Two helices on a polyketide cyclase: a walk through the interface

The problem here is a surface that asks for two kinds of chemistry at once. Its middle is greasy, built from leucine, methionine, isoleucine, phenylalanine and proline side chains, and a binder has to cover it without leaving gaps. Around that middle sit arginines and a lysine, whose positive charges want a partner, and loops with exposed backbone that can hydrogen-bond. The target is a bacterial polyketide cyclase, possibly one domain of a longer protein. The structures and binding effects I describe are all computed estimates, and only experiments could confirm them.

The target's sequence: MKSYEVHRHIEAEPAVVWAALTDSDRLIAADTGIQRIDGRMELGDTFTLWSEAVPGRGFKTRVTLREAPLRMVWEGGLPAGLFRGVRSFTLTPSAGGTDFVMREEFTGPMLALIWRNMPDLQPHFDTFAEGLGRTTEATR

The starting binder, an 89-residue minibinder: DDEDDDEEEEKEEEIYEEFQAEAILIFIRAFLLVKKIKKIIKKYSDDDDEEGKEIIEALEKILSKIMMDVMQEMQDLEDEFEEKIKKLQ

Co-folded model of the target and the binder:
């Protein structure tokens, strides 16, 4: 298993952070590193995500958990458990705002074939959290 | 709603099972090929020989291409699956 995680305290209430997190146009406009989202982020929906982490390649993912305004999970990968990416978003109320956590776990035997040539995703996780914080802290 | 078409559900399951089987075959074929190439790389990695280093470098490039091709094959297969499911609905 390989994983990435980012934590950020955001000076906005969970509902405000959640509204931005689940608004595709806003994520793209906020310099989160998200370039394009085709589809909806409702529970059970599949959408395709383009990001600066892997330019020019769309990744199909599915919303497998959505508990507004606190938790959302995206799941993508290949069939038969060959490769699986699970990305979770957790918003925890805290003094002055929200503690935001975004984590992704990669599993499956395909990982042994591809991991050495995969880019380090940590800077892209950092950029996402910073952009989300910036767009929500600017909202009154 | 859910009141009618067991036949359509069975067809969707068959398409998905075919998708799973083909994905597993693509993976197995790539895994075995990579394993063979890594054995060859190990054979040439015994010395600091310049010729051996050039061969290893070429084989590493082939490994990278195989990985990229597998990823493309998997994406093409997924697109094929999505098209078949769309036609059922």
């Amino acid at each position: 298993m390989k994983s990435y995680e980012v934590h950020r305290h955001i000076e906005a209430e969970p509902a405000v952070v959640w509204a931005a997190l689940t608004d595709s146009d806003r994520l793209i406009a906020a310099d989160t590193g998200i370039q394009r989202i085709d589809g909806r982020m409702e529970l059970g929906d599949t959408f395709t995500l383009w990001s600066e982490a892997v330019p020019g390649r769309g990744f199909k993912t599915r919303v497998t958990l959505r508990e507004a305004p606190l938790r959302m999970v995206w799941e993508g990968g290949l069939p038969a458990g060959l490769f699986r990416g699970v990305r979770s978003f957790t918003l925890t109320p805290s003094a002055g705002g929200t503690d935001f956590v975004m984590r992704e776990e990669f599993t499956g035997p395909m990982l042994a074939l591809i991991w050495r040539n995969m880019p380090d995703l940590q800077p892209h996780f950092d950029t996402f959290a910073e952009g989300l914080g910036r767009t929500t802290e600017a909202t009154r | 709603d859910d009141e009618d078409d067991d036949e359509e559900e069975e067809k969707e399951e068959e398409i998905y099972e075919e998708f799973q089987a083909e994905a597993i075959l693509i993976f197995i074929r790539a895994f075995l090929l990579v394993k063979k190439i890594k054995k060859i790389i190990k054979k040439y990695s015994d010395d600091d020989d310049e010729e051996g280093k050039e061969i290893i470098e070429a084989l590493e490039k082939i490994l990278s291409k195989i990985m990229m091709d597998v990823m493309q094959e998997m994406q093409d297969l997924e697109d094929e699956f999505e098209e078949k499911i769309k036609k059922l609905q």

Two binder helices do the work. In helix 1, F19 and A23 rest on the target's P79, I24 on A80, F27 on L82, P109, M110 and L113, and V34 on L113. In helix 2, M67 covers L113, I114 and N117, V70 meets M110, M74 meets L78, and D79 forms a salt bridge with K60. Each step mutates the best design so far, which I call the parent.

The first step is E78I/E82I, near the end of helix 2. This variant is predicted to lose affinity for the target, plainly, so the starting design stays the parent. Both glutamates sit at the edge of the target's K60, with only slight contact. With isoleucine in their place, the model finds no reliable placement for the binder. A likely reason is charge: two acids near a lysine become two greasy side chains.

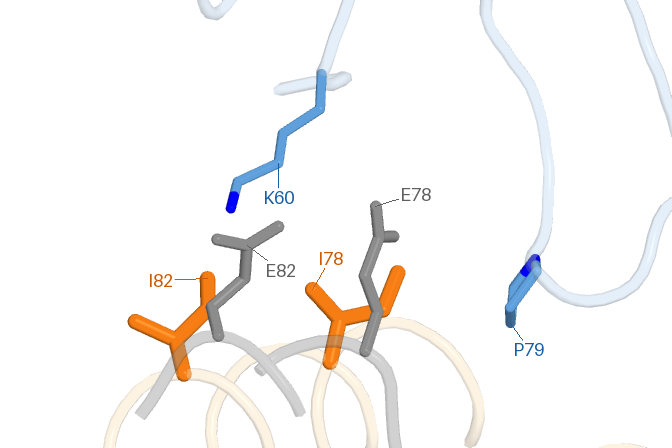
E78I and E82I, with the old side chains in gray, the new ones in orange, and the target's K60 and P79 in blue. Throughout, dashed lines are the polar contacts of just the one model drawn; the discussion ignores those that don't recur across predictions.

The next step is A30L/M67I, one mutation in each helix. The variant's predicted affinity probably rises above the parent's, a plain gain, and it becomes the new parent. A30 only grazes the target's L113, while L30 covers both M110 and L113. I67 keeps I114 but gives up L113 and N117. Nearby, M68 now reaches R57, M71 reaches L78 and F83, and V70 leaves M110. The larger side chain at 30 plausibly helps by covering more greasy surface, though the two mutations can't be separated.

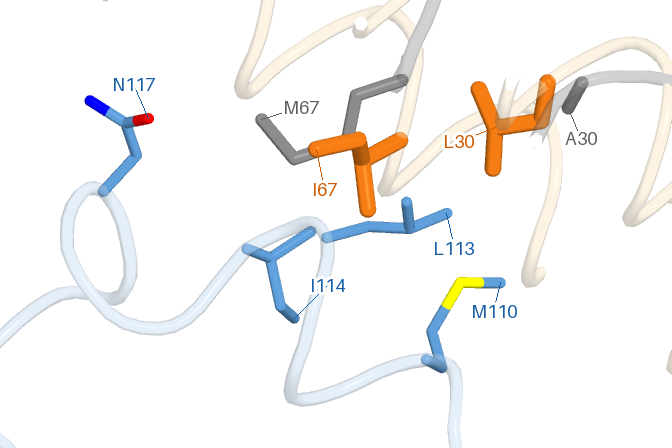
M67I and A30L, with the target's M110, L113, I114 and N117.

Now K38V/S64H. Against the target, the prediction is unfavorable, plainly so, and the parent stays. K38, late in helix 1, brushes A112 and L113, and V38 has no lasting contact. In helix 2, S64 hardly meets N117, while H64 packs against it and its side chain hydrogen-bonds to N117's backbone. The binder's E60 also picks up a salt bridge with R116, and L30 comes off M110. That is more gained than lost, so the contacts don't explain the result.

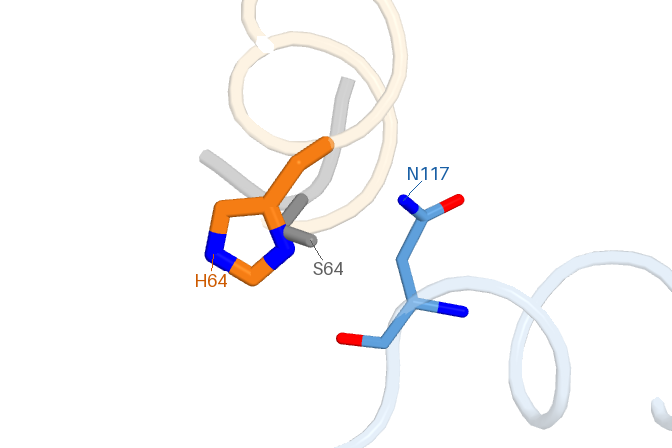
S64H, with the target's N117.

The step after that is F31M/L63I. This variant is predicted to gain affinity for the target, by a plain margin, and it is carried forward. F31, in helix 1, packs on L113, and M31 has no steady contact. In helix 2, residue 63 grazes N117 both before and after. I67 gains N117, but F27 loses L113 and L30 loses M110. On contacts alone this looks like a poorer interface, so the gain stays unexplained.

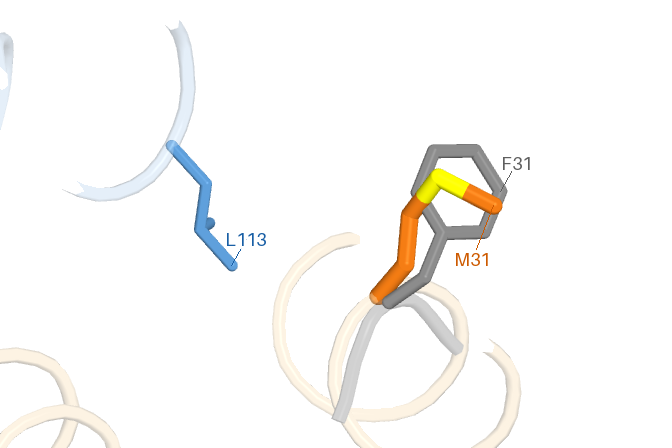
F31M, with the target's L113.

Next comes Y16K/I67L/M74I. Its affinity probably sinks below the parent's, a plain loss in the prediction, and the parent is kept. Residue 16, in helix 1, touches nothing steadily in either form. L67 holds L113 and N117 and adds I114. M74, further along helix 2, covers L78, P79, L82 and M110, but I74 keeps only P79. M68 and D69 also let go of R57. The shorter side chain at 74 may be part of the trouble, since it covers less of the greasy patch.

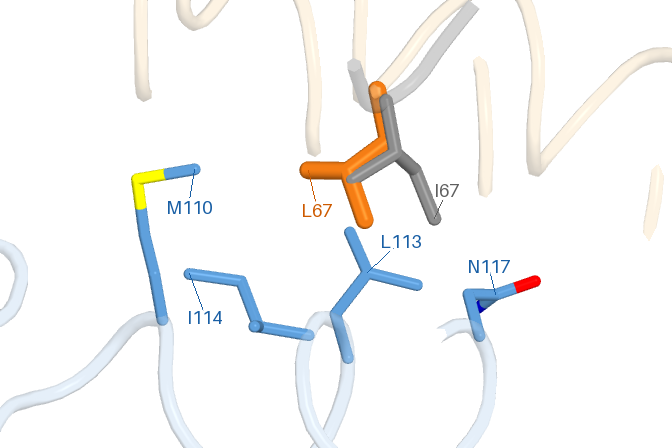
I67L, with the target's M110, L113, I114 and N117.

Then D69E/M74V, both in helix 2. Against the target: unfavorable, and by a wide margin in the prediction, so the parent stands. In the parent, D69 makes a salt bridge with R57, and M74 covers L78, P79, L82 and M110. In the variant, neither new side chain can be placed with confidence. Glutamate keeps the charge of aspartate, so the smaller valine is the likelier problem, though this step can't prove it.

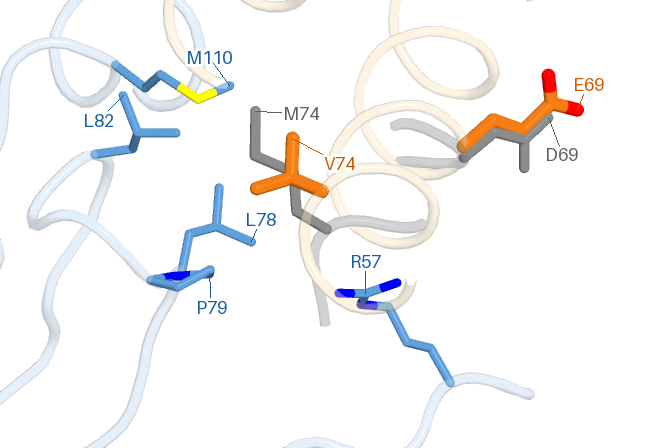
M74V and D69E, with the target's R57, L78, P79, L82 and M110.

Here is F27L/E82S. The variant is predicted to lose affinity for the target, and to lose a lot of it, so it is dropped. F27, in helix 1, lies on L82, P109 and M110. E82, near the end of helix 2, now forms a salt bridge with K60. After the change, the model has no trustworthy pose to read. Serine can't replace the glutamate's charge, and leucine has no aromatic ring, so either loss could matter.

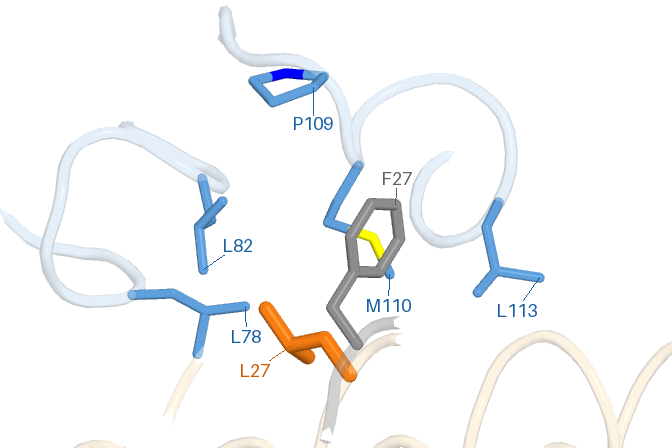
F27L, with the target's L78, L82, P109, M110 and L113.

The following step is M74V/D79N. The predicted affinity probably sinks below the parent's, again by a wide margin, and the parent stays. M74 starts from its four contacts, L78, P79, L82 and M110, and D79 from its salt bridge with K60. Neither replacement gets a dependable position. Asparagine is neutral, so it can't form that salt bridge, and valine is again a smaller cover for the greasy patch.

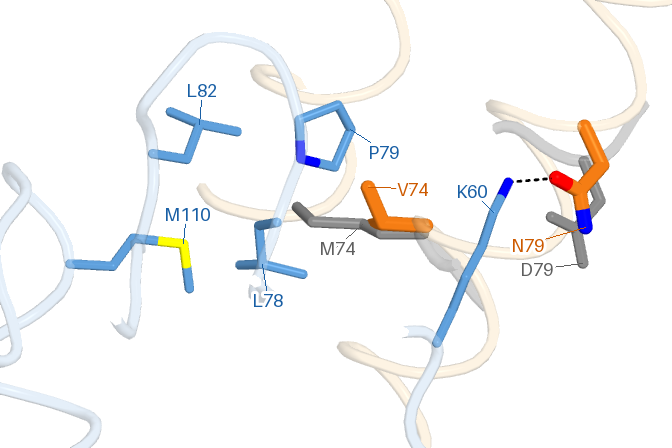
M74V and D79N, with the target's K60, L78, P79, L82 and M110.

Now three mutations in helix 1, A23V/F27T/V34S. Against the target, the prediction is unfavorable, plainly, and the parent is retained. V23 still rests on P79, as A23 does. T27 keeps M110 but loses L82 and P109, and S34 only skims L113, where V34 packs firmly. Q20 also leaves A80, and M74 leaves M110. The simplest reading is that smaller, more polar side chains at 27 and 34 cover the greasy surface less well.

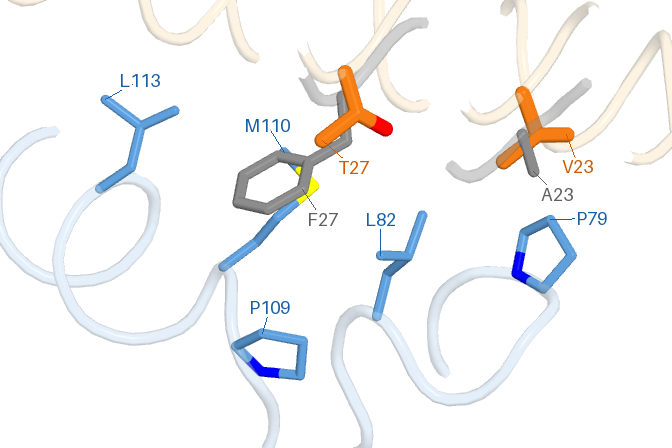
F27T and A23V, with the target's P79, L82, P109, M110 and L113.

L30F/V34L is next, also in helix 1. This variant is predicted to lose affinity for the target, a plain loss, and the parent holds. Locally, nothing looks wrong: F30 keeps L113 and adds M110, and L34 stays on L113 just as V34 does. The losses are over in helix 2, where M68 gives up its packing and its backbone hydrogen bond to R57, and D69 gives up its salt bridge with the same arginine. Losing that charge pairing may be what costs it.

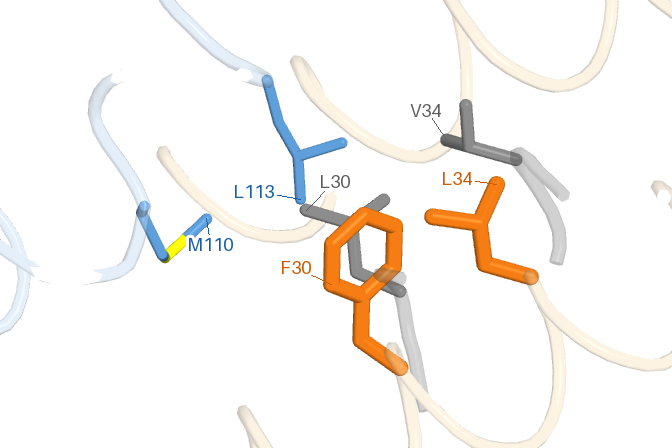
L30F and V34L, with the target's M110 and L113.

Next, three mutations in helix 2, I67A/M71I/E82P. The predicted affinity probably sinks far below the parent's, and the parent is kept. I67 starts on L113 and N117, M71 on L78, F83 and I114, and E82 in its salt bridge with K60. None of the three new residues has a placement worth reading. Alanine leaves much less greasy surface at 67, and proline carries no charge for K60, so there are at least two plausible causes.

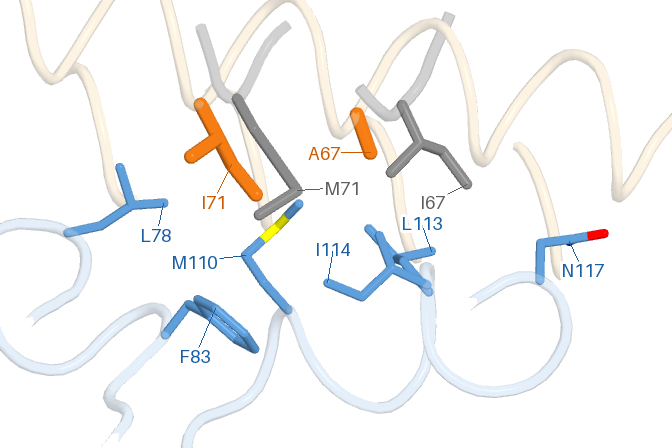
M71I and I67A, with the target's L78, F83, M110, L113, I114 and N117.

A23G/S64K follows. Against the target: unfavorable, a plain loss in the prediction, so nothing is carried forward. A23, in helix 1, packs on P79, and G23 only skims P79 and L82. In helix 2, K64 packs on N117, which S64 hardly meets. Glycine has no side chain to offer the proline, which may outweigh the gain at 64.

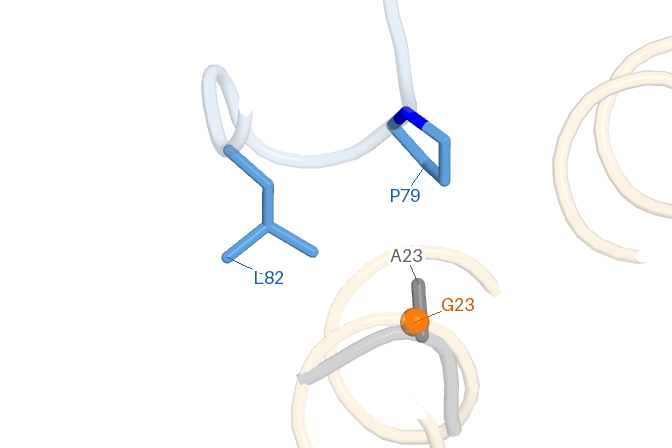
A23G, with the target's P79 and L82.

Then I63G/I67A, both in helix 2. This variant is predicted to lose affinity for the target, heavily, and the parent stays. I63 grazes N117, and I67 packs on L113 and N117. Once both are cut back, the model can't settle on a binding pose. Two greasy side chains shrink together here, which probably leaves the patch poorly covered.

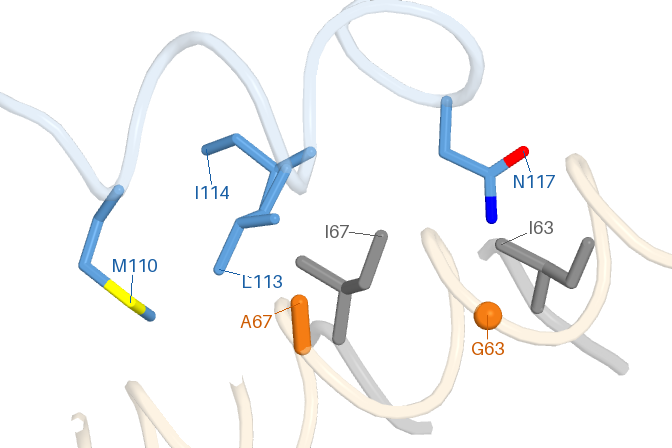
I67A and I63G, with the target's M110, L113, I114 and N117.

The next step puts three mutations in helix 1, F19M/Q20E/K38D. Its predicted affinity probably rises well above the parent's, a large gain, and it becomes the new parent. M19 stays on P79 and E20 stays on A80, as the old residues did. K38 sits close to R116, positive against positive, and D38 makes a salt bridge with it. E60 also pairs with R116 and hydrogen-bonds to N117, and F27 regains L113, while I67 leaves N117 and M74 leaves P79. Swapping repulsion for attraction at 38 is the likeliest reason, though the three mutations came together.

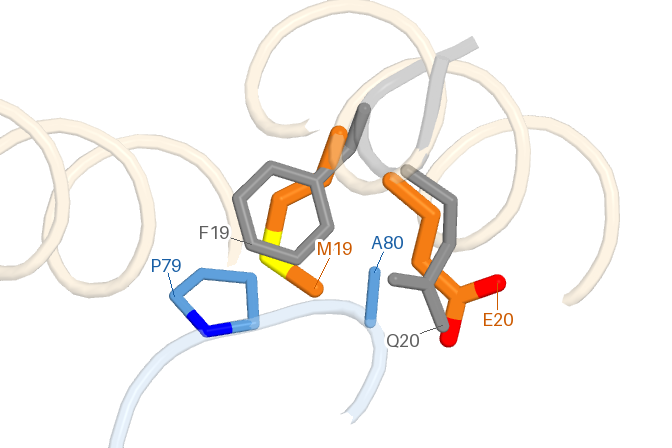
Q20E and F19M, with the target's P79 and A80.

Now Q75L/E82D, in helix 2. Against the target, the prediction is unfavorable, plainly, and the parent holds. Q75's side chain hydrogen-bonds to the backbone of G58, while L75 packs on F59 and L78 instead. D82 keeps the salt bridge with K60. Elsewhere, E60 and S64 lose their hydrogen bonds to N117, though S64 now packs on it, and M71 leaves F83. Greasy contact at 75 may not repay the lost hydrogen bonds.

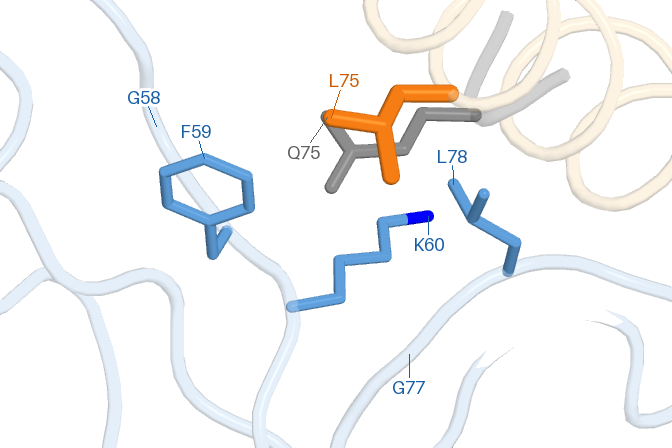
Q75L, with the target's G58, F59, K60, G77 and L78.

The step after this is F27Y/E50D. This variant is predicted to keep the affinity of the parent, and it isn't carried forward. Y27 covers the same L82, P109, M110 and L113 as F27. Residue 50, in helix 2, has no steady contact in either form, and M31 gains L113. Tyrosine keeps the aromatic ring, which fits the level result.

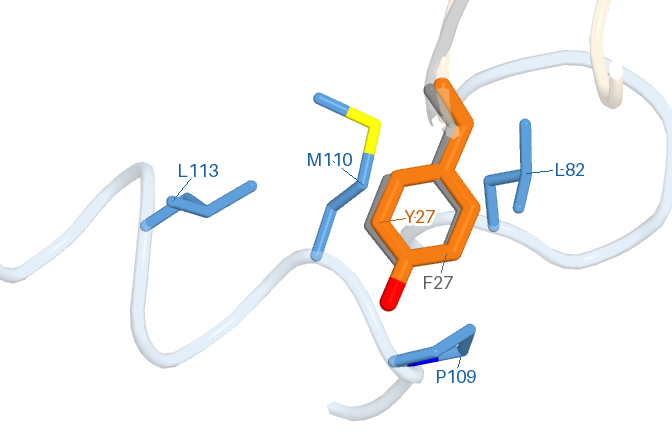
F27Y, with the target's L82, P109, M110 and L113.

So the best design overall is the F19M/Q20E/K38D variant, which also carries A30L, M67I, F31M and L63I. Its predicted affinity is far above that of the starting design.

Its sequence: DDEDDDEEEEKEEEIYEEMEAEAILIFIRLMLLVKKIDKIIKKYSDDDDEEGKEIIEALEKIISKIIMDVMQEMQDLEDEFEEKIKKLQ

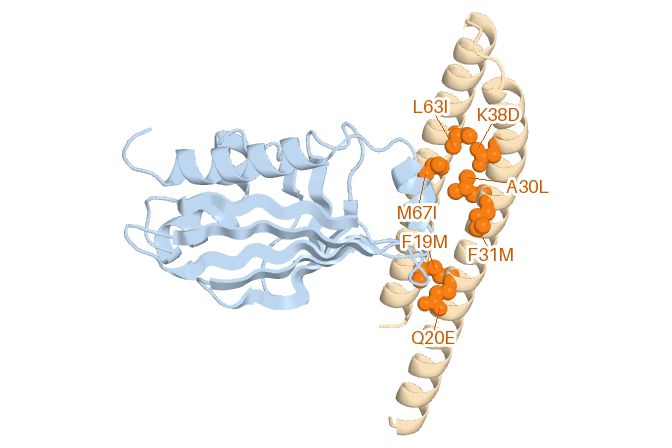
The whole final complex, with the target in pale blue, the binder in pale orange, and the side chains that differ from the start as orange spheres.

What does this target want from a binder? In the greasy middle, the predictions favor an aromatic ring at 27, where phenylalanine and tyrosine hold level and leucine and threonine appear only in losing variants. They favor methionine at 74, since isoleucine and valine both come with losses there, and isoleucine at 67, where alanine comes with large ones. Leucine at 30, valine at 34 and alanine at 23 also look well sized, with less certainty.

Around the rim, the predictions favor acids facing the target's positive charges: D38 and E60 toward R116, D69 toward R57, and D79 and E82 toward K60. Q75 is worth keeping for its hydrogen bond to G58's backbone.

What to avoid is a positive charge facing R116, a neutral residue in place of the acids near K60, and small side chains over the greasy patch. Every step here combined mutations, so these are leanings for each position, and single mutations would be the way to test them.